# Fitting a helical minibinder to a heavy-metal-associated domain

A surface that mixes carboxylates, a lysine, cysteines and nearly bare backbone poses a chemical problem: a binder must match its shape while compensating the polar groups it takes away from water. Here that surface belongs to a heavy-metal-associated domain-containing protein from Eubacteriales, and the binder is an 87-residue miniprotein. All structures and outcomes below come from computation, not measurement.

Target sequence: MTKYKIKIDGMGCQKCVDNVERAFAGDGRIKQYEVKVGEAIVECDLTKEELKDLIDDAGYDLETVEEIEKM

Starting binder: SREERYRRLMRLMRRAEDYLSDREVEEVIDIAEDEIRDMDEDDREHFEFMLRRIRSAFRAGNRERVRRYARQFRRRLEIRRRELAAQ

Here is the predicted structure of the unmutated complex.
Amino acid sequence: MTKYKIKIDGMGCQKCVDNVERAFAGDGRIKQYEVKVGEAIVECDLTKEELKDLIDDAGYDLETVEEIEKM
Amino acid sequence: SREERYRRLMRLMRRAEDYLSDREVEEVIDIAEDEIRDMDEDDREHFEFMLRRIRSAFRAGNRERVRRYARQFRRRLEIRRRELAAQ
Repeated sequence: MTKYKIKIDGMGCQKCVDNVERAFAGDGRIKQYEVKVGEAIVECDLTKEELKDLIDDAGYDLETVEEIEKM
Repeated sequence: SREERYRRLMRLMRRAEDYLSDREVEEVIDIAEDEIRDMDEDDREHFEFMLRRIRSAFRAGNRERVRRYARQFRRRLEIRRRELAAQ
């Protein structure tokens, strides 16, 4: 279980935020999330590469990822 | 039809992503603006936003961002088309 702070390119409106939230809600590896324009805090059982793939499949680009807590 | 509009937009975004010339990208942006104007309300605001990002990147001369944003637009169109086909 890892907590990441991420910046997401292409997520600049509320509909974009909604789209990313739906992608997170639909993936059982995502445990908690807080999404806002351009960035998110996410607790998940994903590696950085898996998180990038999830964001890419949702139609956006993971710009940066910072591991802020391992639980 | 809605399907035909989304296919046209996907082809337009592919042209922008290929970025063969500034003139072609400018034409693509103008045509896409007209296509989005006629979208159903559910999608119009979102794709208007996505086009504004492409236009802003184009005006700034940032070809890499134009390509990236066009790819994002095309991916969102693909996802939306699949959602609509599944009802």

The binder initially presents two helices. On helix 3, H46 meets target K15, F49 covers target G12, C13 and C16, and R53 pairs with target D9. On helix 4, R68, R71, Q72 and R75 face the acidic target residues D9, D56 and D61, while R76 reaches target N19 and I79 rests on target A58.

Each variant is built from and compared with the template, meaning the best design so far. Residues belong to the binder unless marked as the target's.

## F49L/Q72E

The variant F49L/Q72E ranks worse than the starting template and cannot be placed reliably on the target. Leucine removes the aromatic ring beside the target cysteines. Glutamate puts a negative charge where Q72 hydrogen bonds to target D61 and the backbone of target D9. Either change could be responsible.

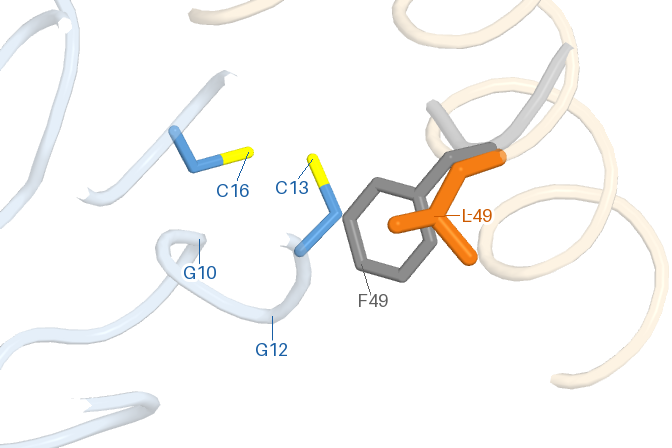
F49L overlaid on the template pose near target G12, C13 and C16, with the old side chain gray, the new one orange and target residues blue. These views use one predicted model apiece and draw its polar contacts as dashes; a bond that most other predictions lack is treated as absent in the text.

## Y69G/R75Y

For Y69G/R75Y, the predicted effect is negative. In the template, Y69 only grazes target D9, while R75 forms a salt bridge and a backbone hydrogen bond with target D56. No dependable pose emerges, but glycine may loosen helix 4, or tyrosine may fit poorly at position 75.

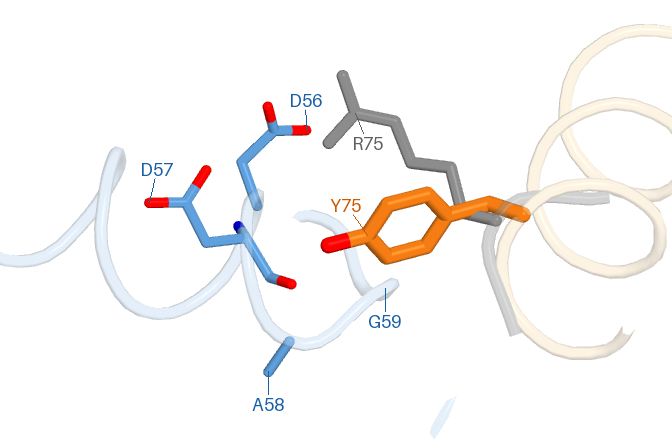
R75Y overlaid on the template pose beside target D56 through G59.

## R71Y/R76M

R71Y/R76M comes out behind in the prediction. Tyrosine cannot reproduce the salt bridges from R71 to target D56 and D61, nor methionine the hydrogen bonds from R76 to target N19 and the backbone of target A58. The new pose is uncertain, and the two effects cannot be separated.

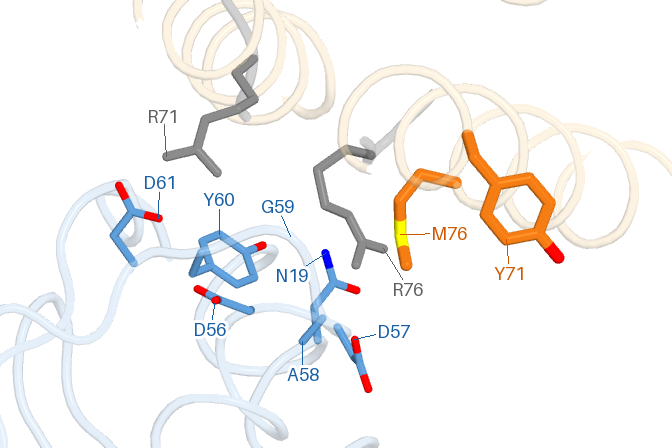
R71Y and R76M with target N19, D56, A58 and D61.

## R75V

R75V is predicted to stabilize the complex. This helix 4 position gives up its salt bridge and hydrogen bond to target D56, and valine settles against target G59. Glycine leaves the backbone exposed, so a compact nonpolar group plausibly fits better here than a long, flexible cation. R75V joins the template.

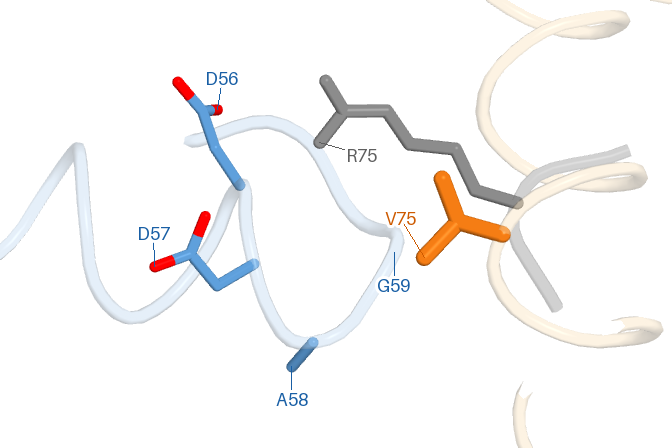
R75V beside target D56 through G59.

## R76Y

With R76Y, the design ranks far worse. Tyrosine still touches target N19 and hydrogen bonds to the backbone of target A58, but it loses the hydrogen bond to target N19 and the contact with target Y60, and the binder sits differently. Arginine's reach and multiple donors apparently outweigh its proximity to the like-charged target R22.

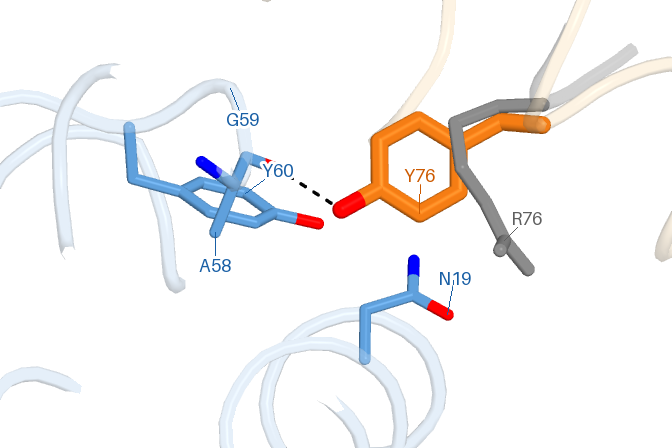
R76Y near target N19, A58 and Y60, with the old binder overlaid on the new pose.

## R71G/Q72K

R71G/Q72K is expected to be a weaker binder. Lysine replaces the Q72 hydrogen bond to target D61 with salt bridges to target D56 and D61, and bonds to the backbone of target Y60. Glycine removes only marginal contacts with those acids. The contacts alone do not explain the decline; glycine's low helix propensity or the cost of desolvating lysine might.

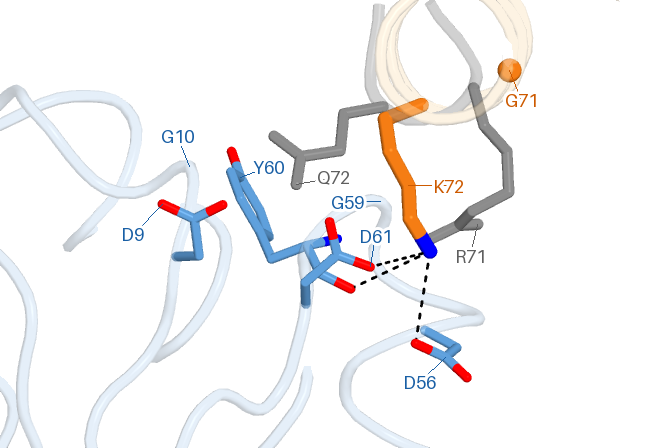
R71G and Q72K with target D56, G59, Y60 and D61.

## Q72G/I79L

The predicted effect of Q72G/I79L is strongly negative, and the binding mode becomes uncertain. Glycine deletes a side chain that lies against target G59 and Y60 and hydrogen bonds to target D61. That seems the harsher change, although leucine could also disturb the contact I79 makes with target A58.

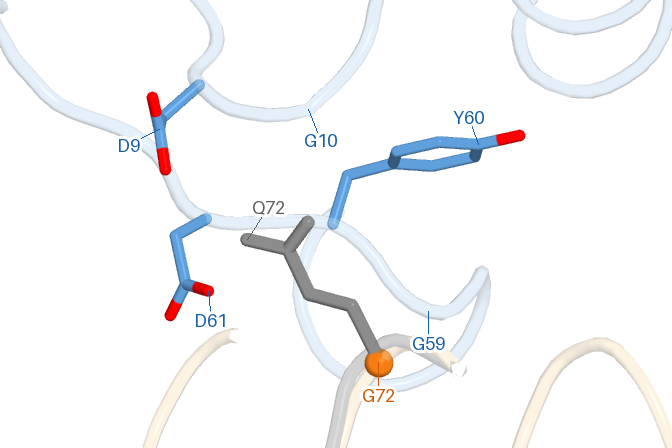
Q72G overlaid on the template pose near target G59, Y60 and D61.

## R71K/R76L

R71K/R76L falls far behind in the prediction, with no trustworthy placement. Lysine preserves the charge at a position that only brushes target D56 and D61. Leucine cannot supply the R76 hydrogen bonds to target N19 and A58, making it the likelier cause, in keeping with R76Y.

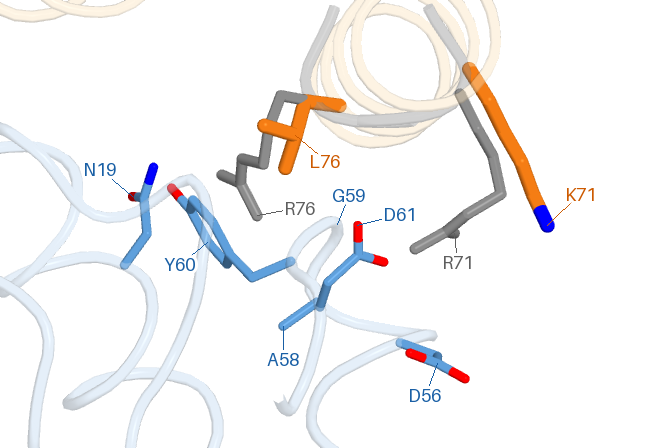
R71K and R76L with target N19, D56, A58 and D61.

## R68K

R68K leaves the ranking essentially unchanged. Lysine keeps this helix 4 position against target D61 and adds a salt bridge to target D9. An extra ion pair need not pay, perhaps because water already solvates both partners well. The template retains R68.

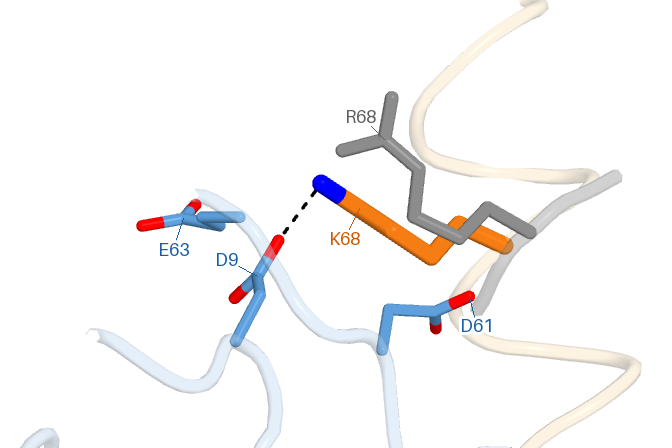
R68K beside target D9, D61 and E63.

## H46E/R80K

H46E/R80K comes out ahead in the prediction. On helix 3, H46 lay against target K15, whereas E46 hydrogen bonds to target N19. Binder D42 and E45 now contact target K15, the former through a salt bridge. K80 makes no steady contact, where R80 held a positive charge near that same lysine. Better charge matching is a reasonable inference, though neither mutation is isolated. Both enter the template.

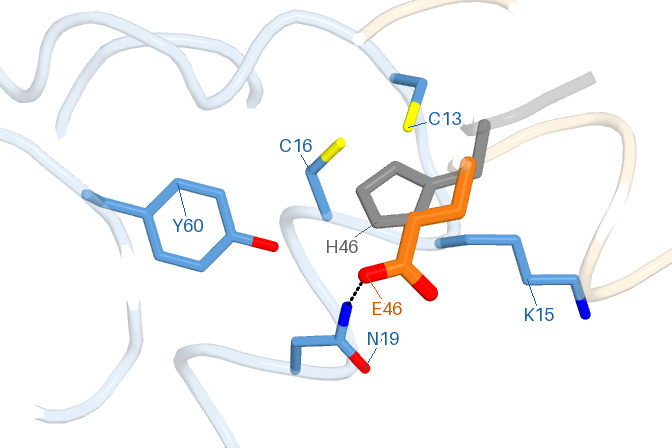
H46E with target K15, C16 and N19.

## E46Q/R53Q

E46Q/R53Q is predicted to destabilize the complex. Q46 keeps the hydrogen bond to target N19 but lacks the negative charge, and Q53 loses the salt bridge to target D9. Elsewhere, Y69 gains a hydrogen bond to target D9, while Q72 loses its bond to target D61. Any of these losses may contribute.

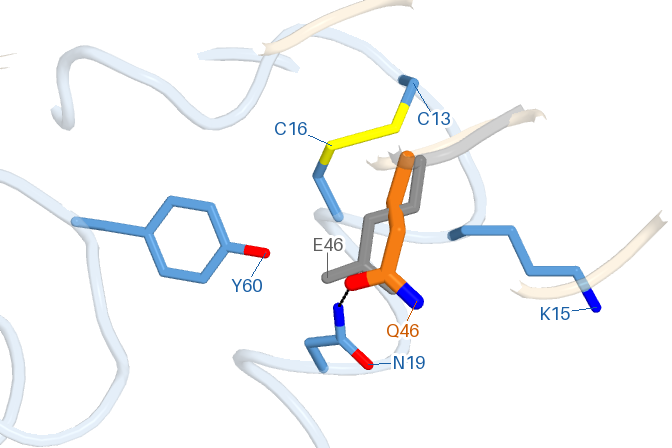
E46Q with target K15, C16 and N19.

## F49L/Y69F

F49L/Y69F ranks far worse and yields no reliable pose. F49 covers target G10, G12 and C16 in the template, whereas Y69, which loses just a hydroxyl, scarcely reaches target D9. This second setback involving F49L suggests that a flat ring suits the glycine-rich target loop, although both variants carry another mutation.

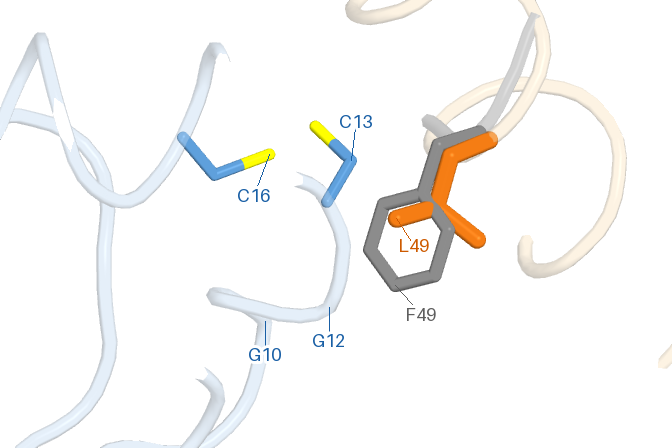
F49L overlaid on the template pose near target G10, G12 and C16.

## E46R

E46R is expected to give a much weaker binder, whose position on the target is unresolved. The mutation replaces a hydrogen bond acceptor for target N19 with a longer, positive side chain. Crowding, or repulsion from nearby target K15 and R22, could explain the result.

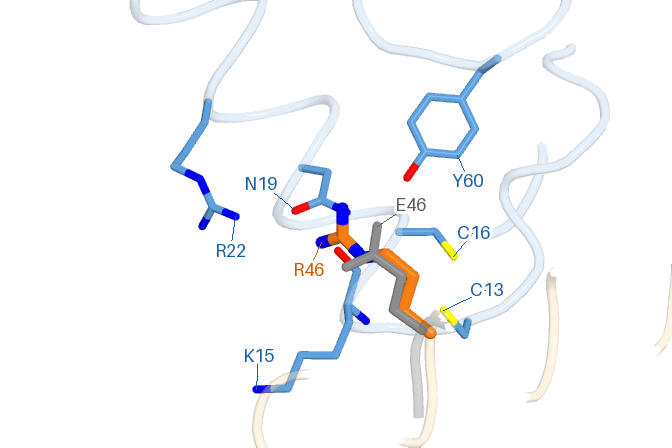
E46R overlaid on the template pose near target K15, N19 and R22.

## R53Y/V75Y

For R53Y/V75Y, the predicted effect is large and negative. Y53 stays against target G10 but cannot form the salt bridge to target D9. Y75 gives up valine's contact with target G59 and merely skims target D56. The ring may be too bulky there, though either mutation could carry the cost.

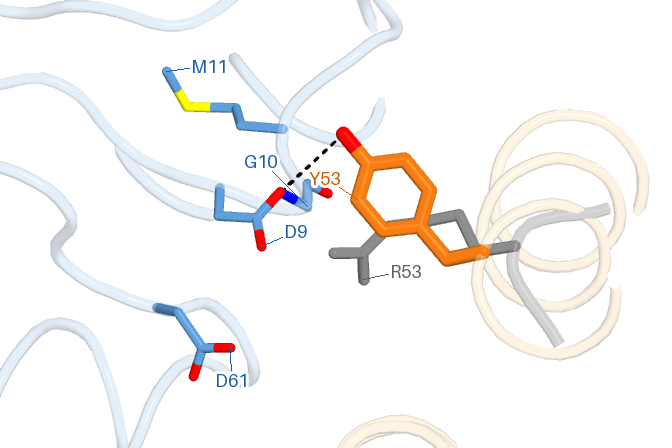
R53Y beside target D9, G10 and M11.

## E45D/E46L

E45D/E46L comes out far behind in the prediction, without a credible binding mode. Aspartate shortens a helix 3 side chain that contacts target K15, and leucine removes both a charge and the hydrogen bonding partner of target N19. Both changes plausibly spoil the polar match to this target helix.

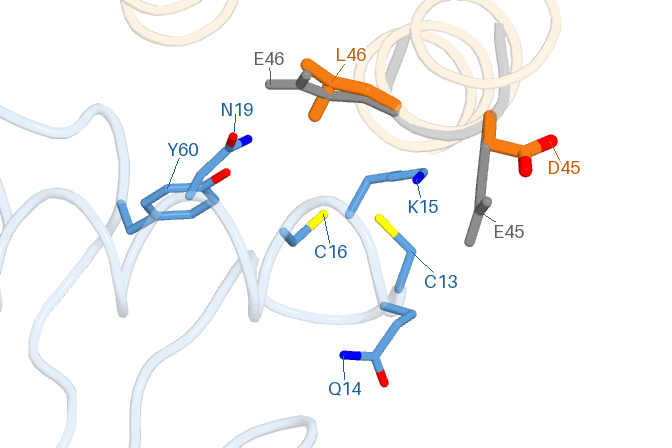
E45D and E46L overlaid on the template pose near target K15 and N19.

## E45R/V75K

E45R/V75K is predicted to destabilize the complex greatly. R45 loses contact with target K15, and the salt bridge from D42 to that lysine disappears too. K75 still touches target G59 and adds a backbone hydrogen bond to target D56. The lost contacts point toward the charge reversal, without clearing V75K.

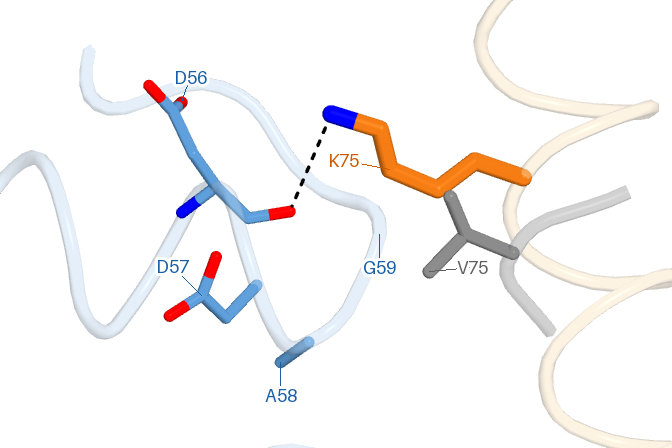
V75K beside target D56 through G59.

## M10I/R53N

M10I/R53N ranks better. Position 10, on helix 1, has no steady target contact before or after. N53 gives up the salt bridge to target D9 and only grazes target G10, which F49 no longer touches. However, R65 and R68 now both pair with target D9, R68 trading away its salt bridge to target D61. The shorter side chain may make room for them, or I10 may help within the fold. Both mutations are kept.

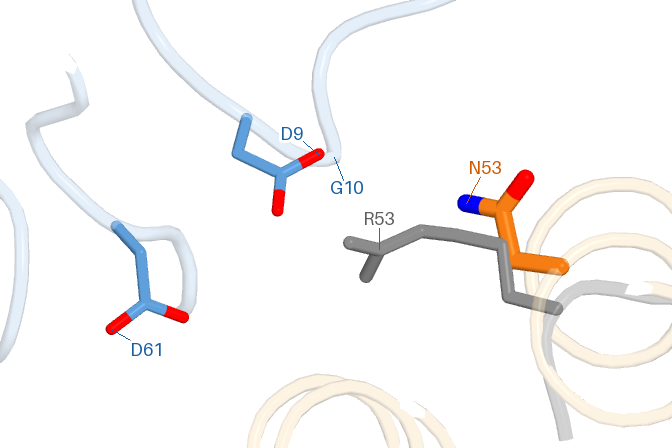
R53N beside target D9, G10 and D61.

## The resulting design and what the target favors

The best design carries M10I/H46E/R53N/R75V/R80K. It ranks far better than the start, and its interface is predicted with confidence.

Final binder: SREERYRRLIRLMRRAEDYLSDREVEEVIDIAEDEIRDMDEDDREEFEFMLRNIRSAFRAGNRERVRRYARQFRVRLEIKRRELAAQ

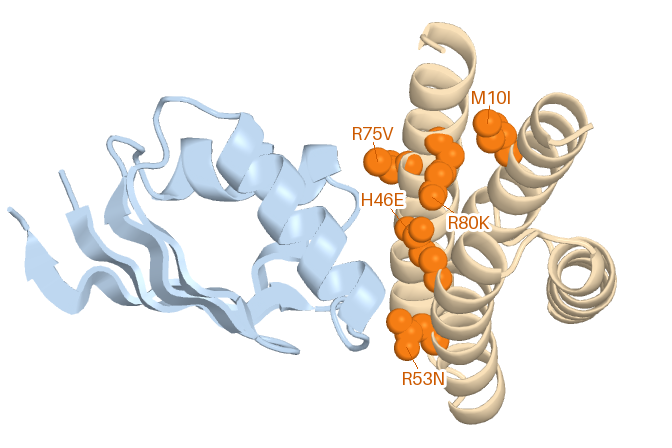
The final complex, with the target pale blue, the binder pale orange and side chains that differ from the start as orange spheres.

On helix 3, the predictions favor acidic residues facing target K15 and N19, particularly glutamate at 46 and probably at 45. They also appear to favor an aromatic ring at 49 over target G12, C13 and C16. Position 53 can be small and neutral when other residues pair with target D9.

On helix 4, they favor positive side chains toward the target's acids: R65 and R68 toward target D9, and R71 toward target D61, with lysine tolerated at 68. Y69 adds a hydrogen bond to target D9, and the Q72 amide links the backbone of target D9 with target D61. Nonpolar V75 and I79 cover target G59 and A58. Arginine is preferred over every replacement tried at 76, where it bonds to target N19 and the backbone of target A58.

Single mutations give the clearest guidance: the predictions prefer valine to arginine at 75, and disfavor arginine at 46 and tyrosine at 76. Paired mutations argue more tentatively against glycine within helix 4, leucine at 49, a positive charge at 45, and long or bulky side chains at 75.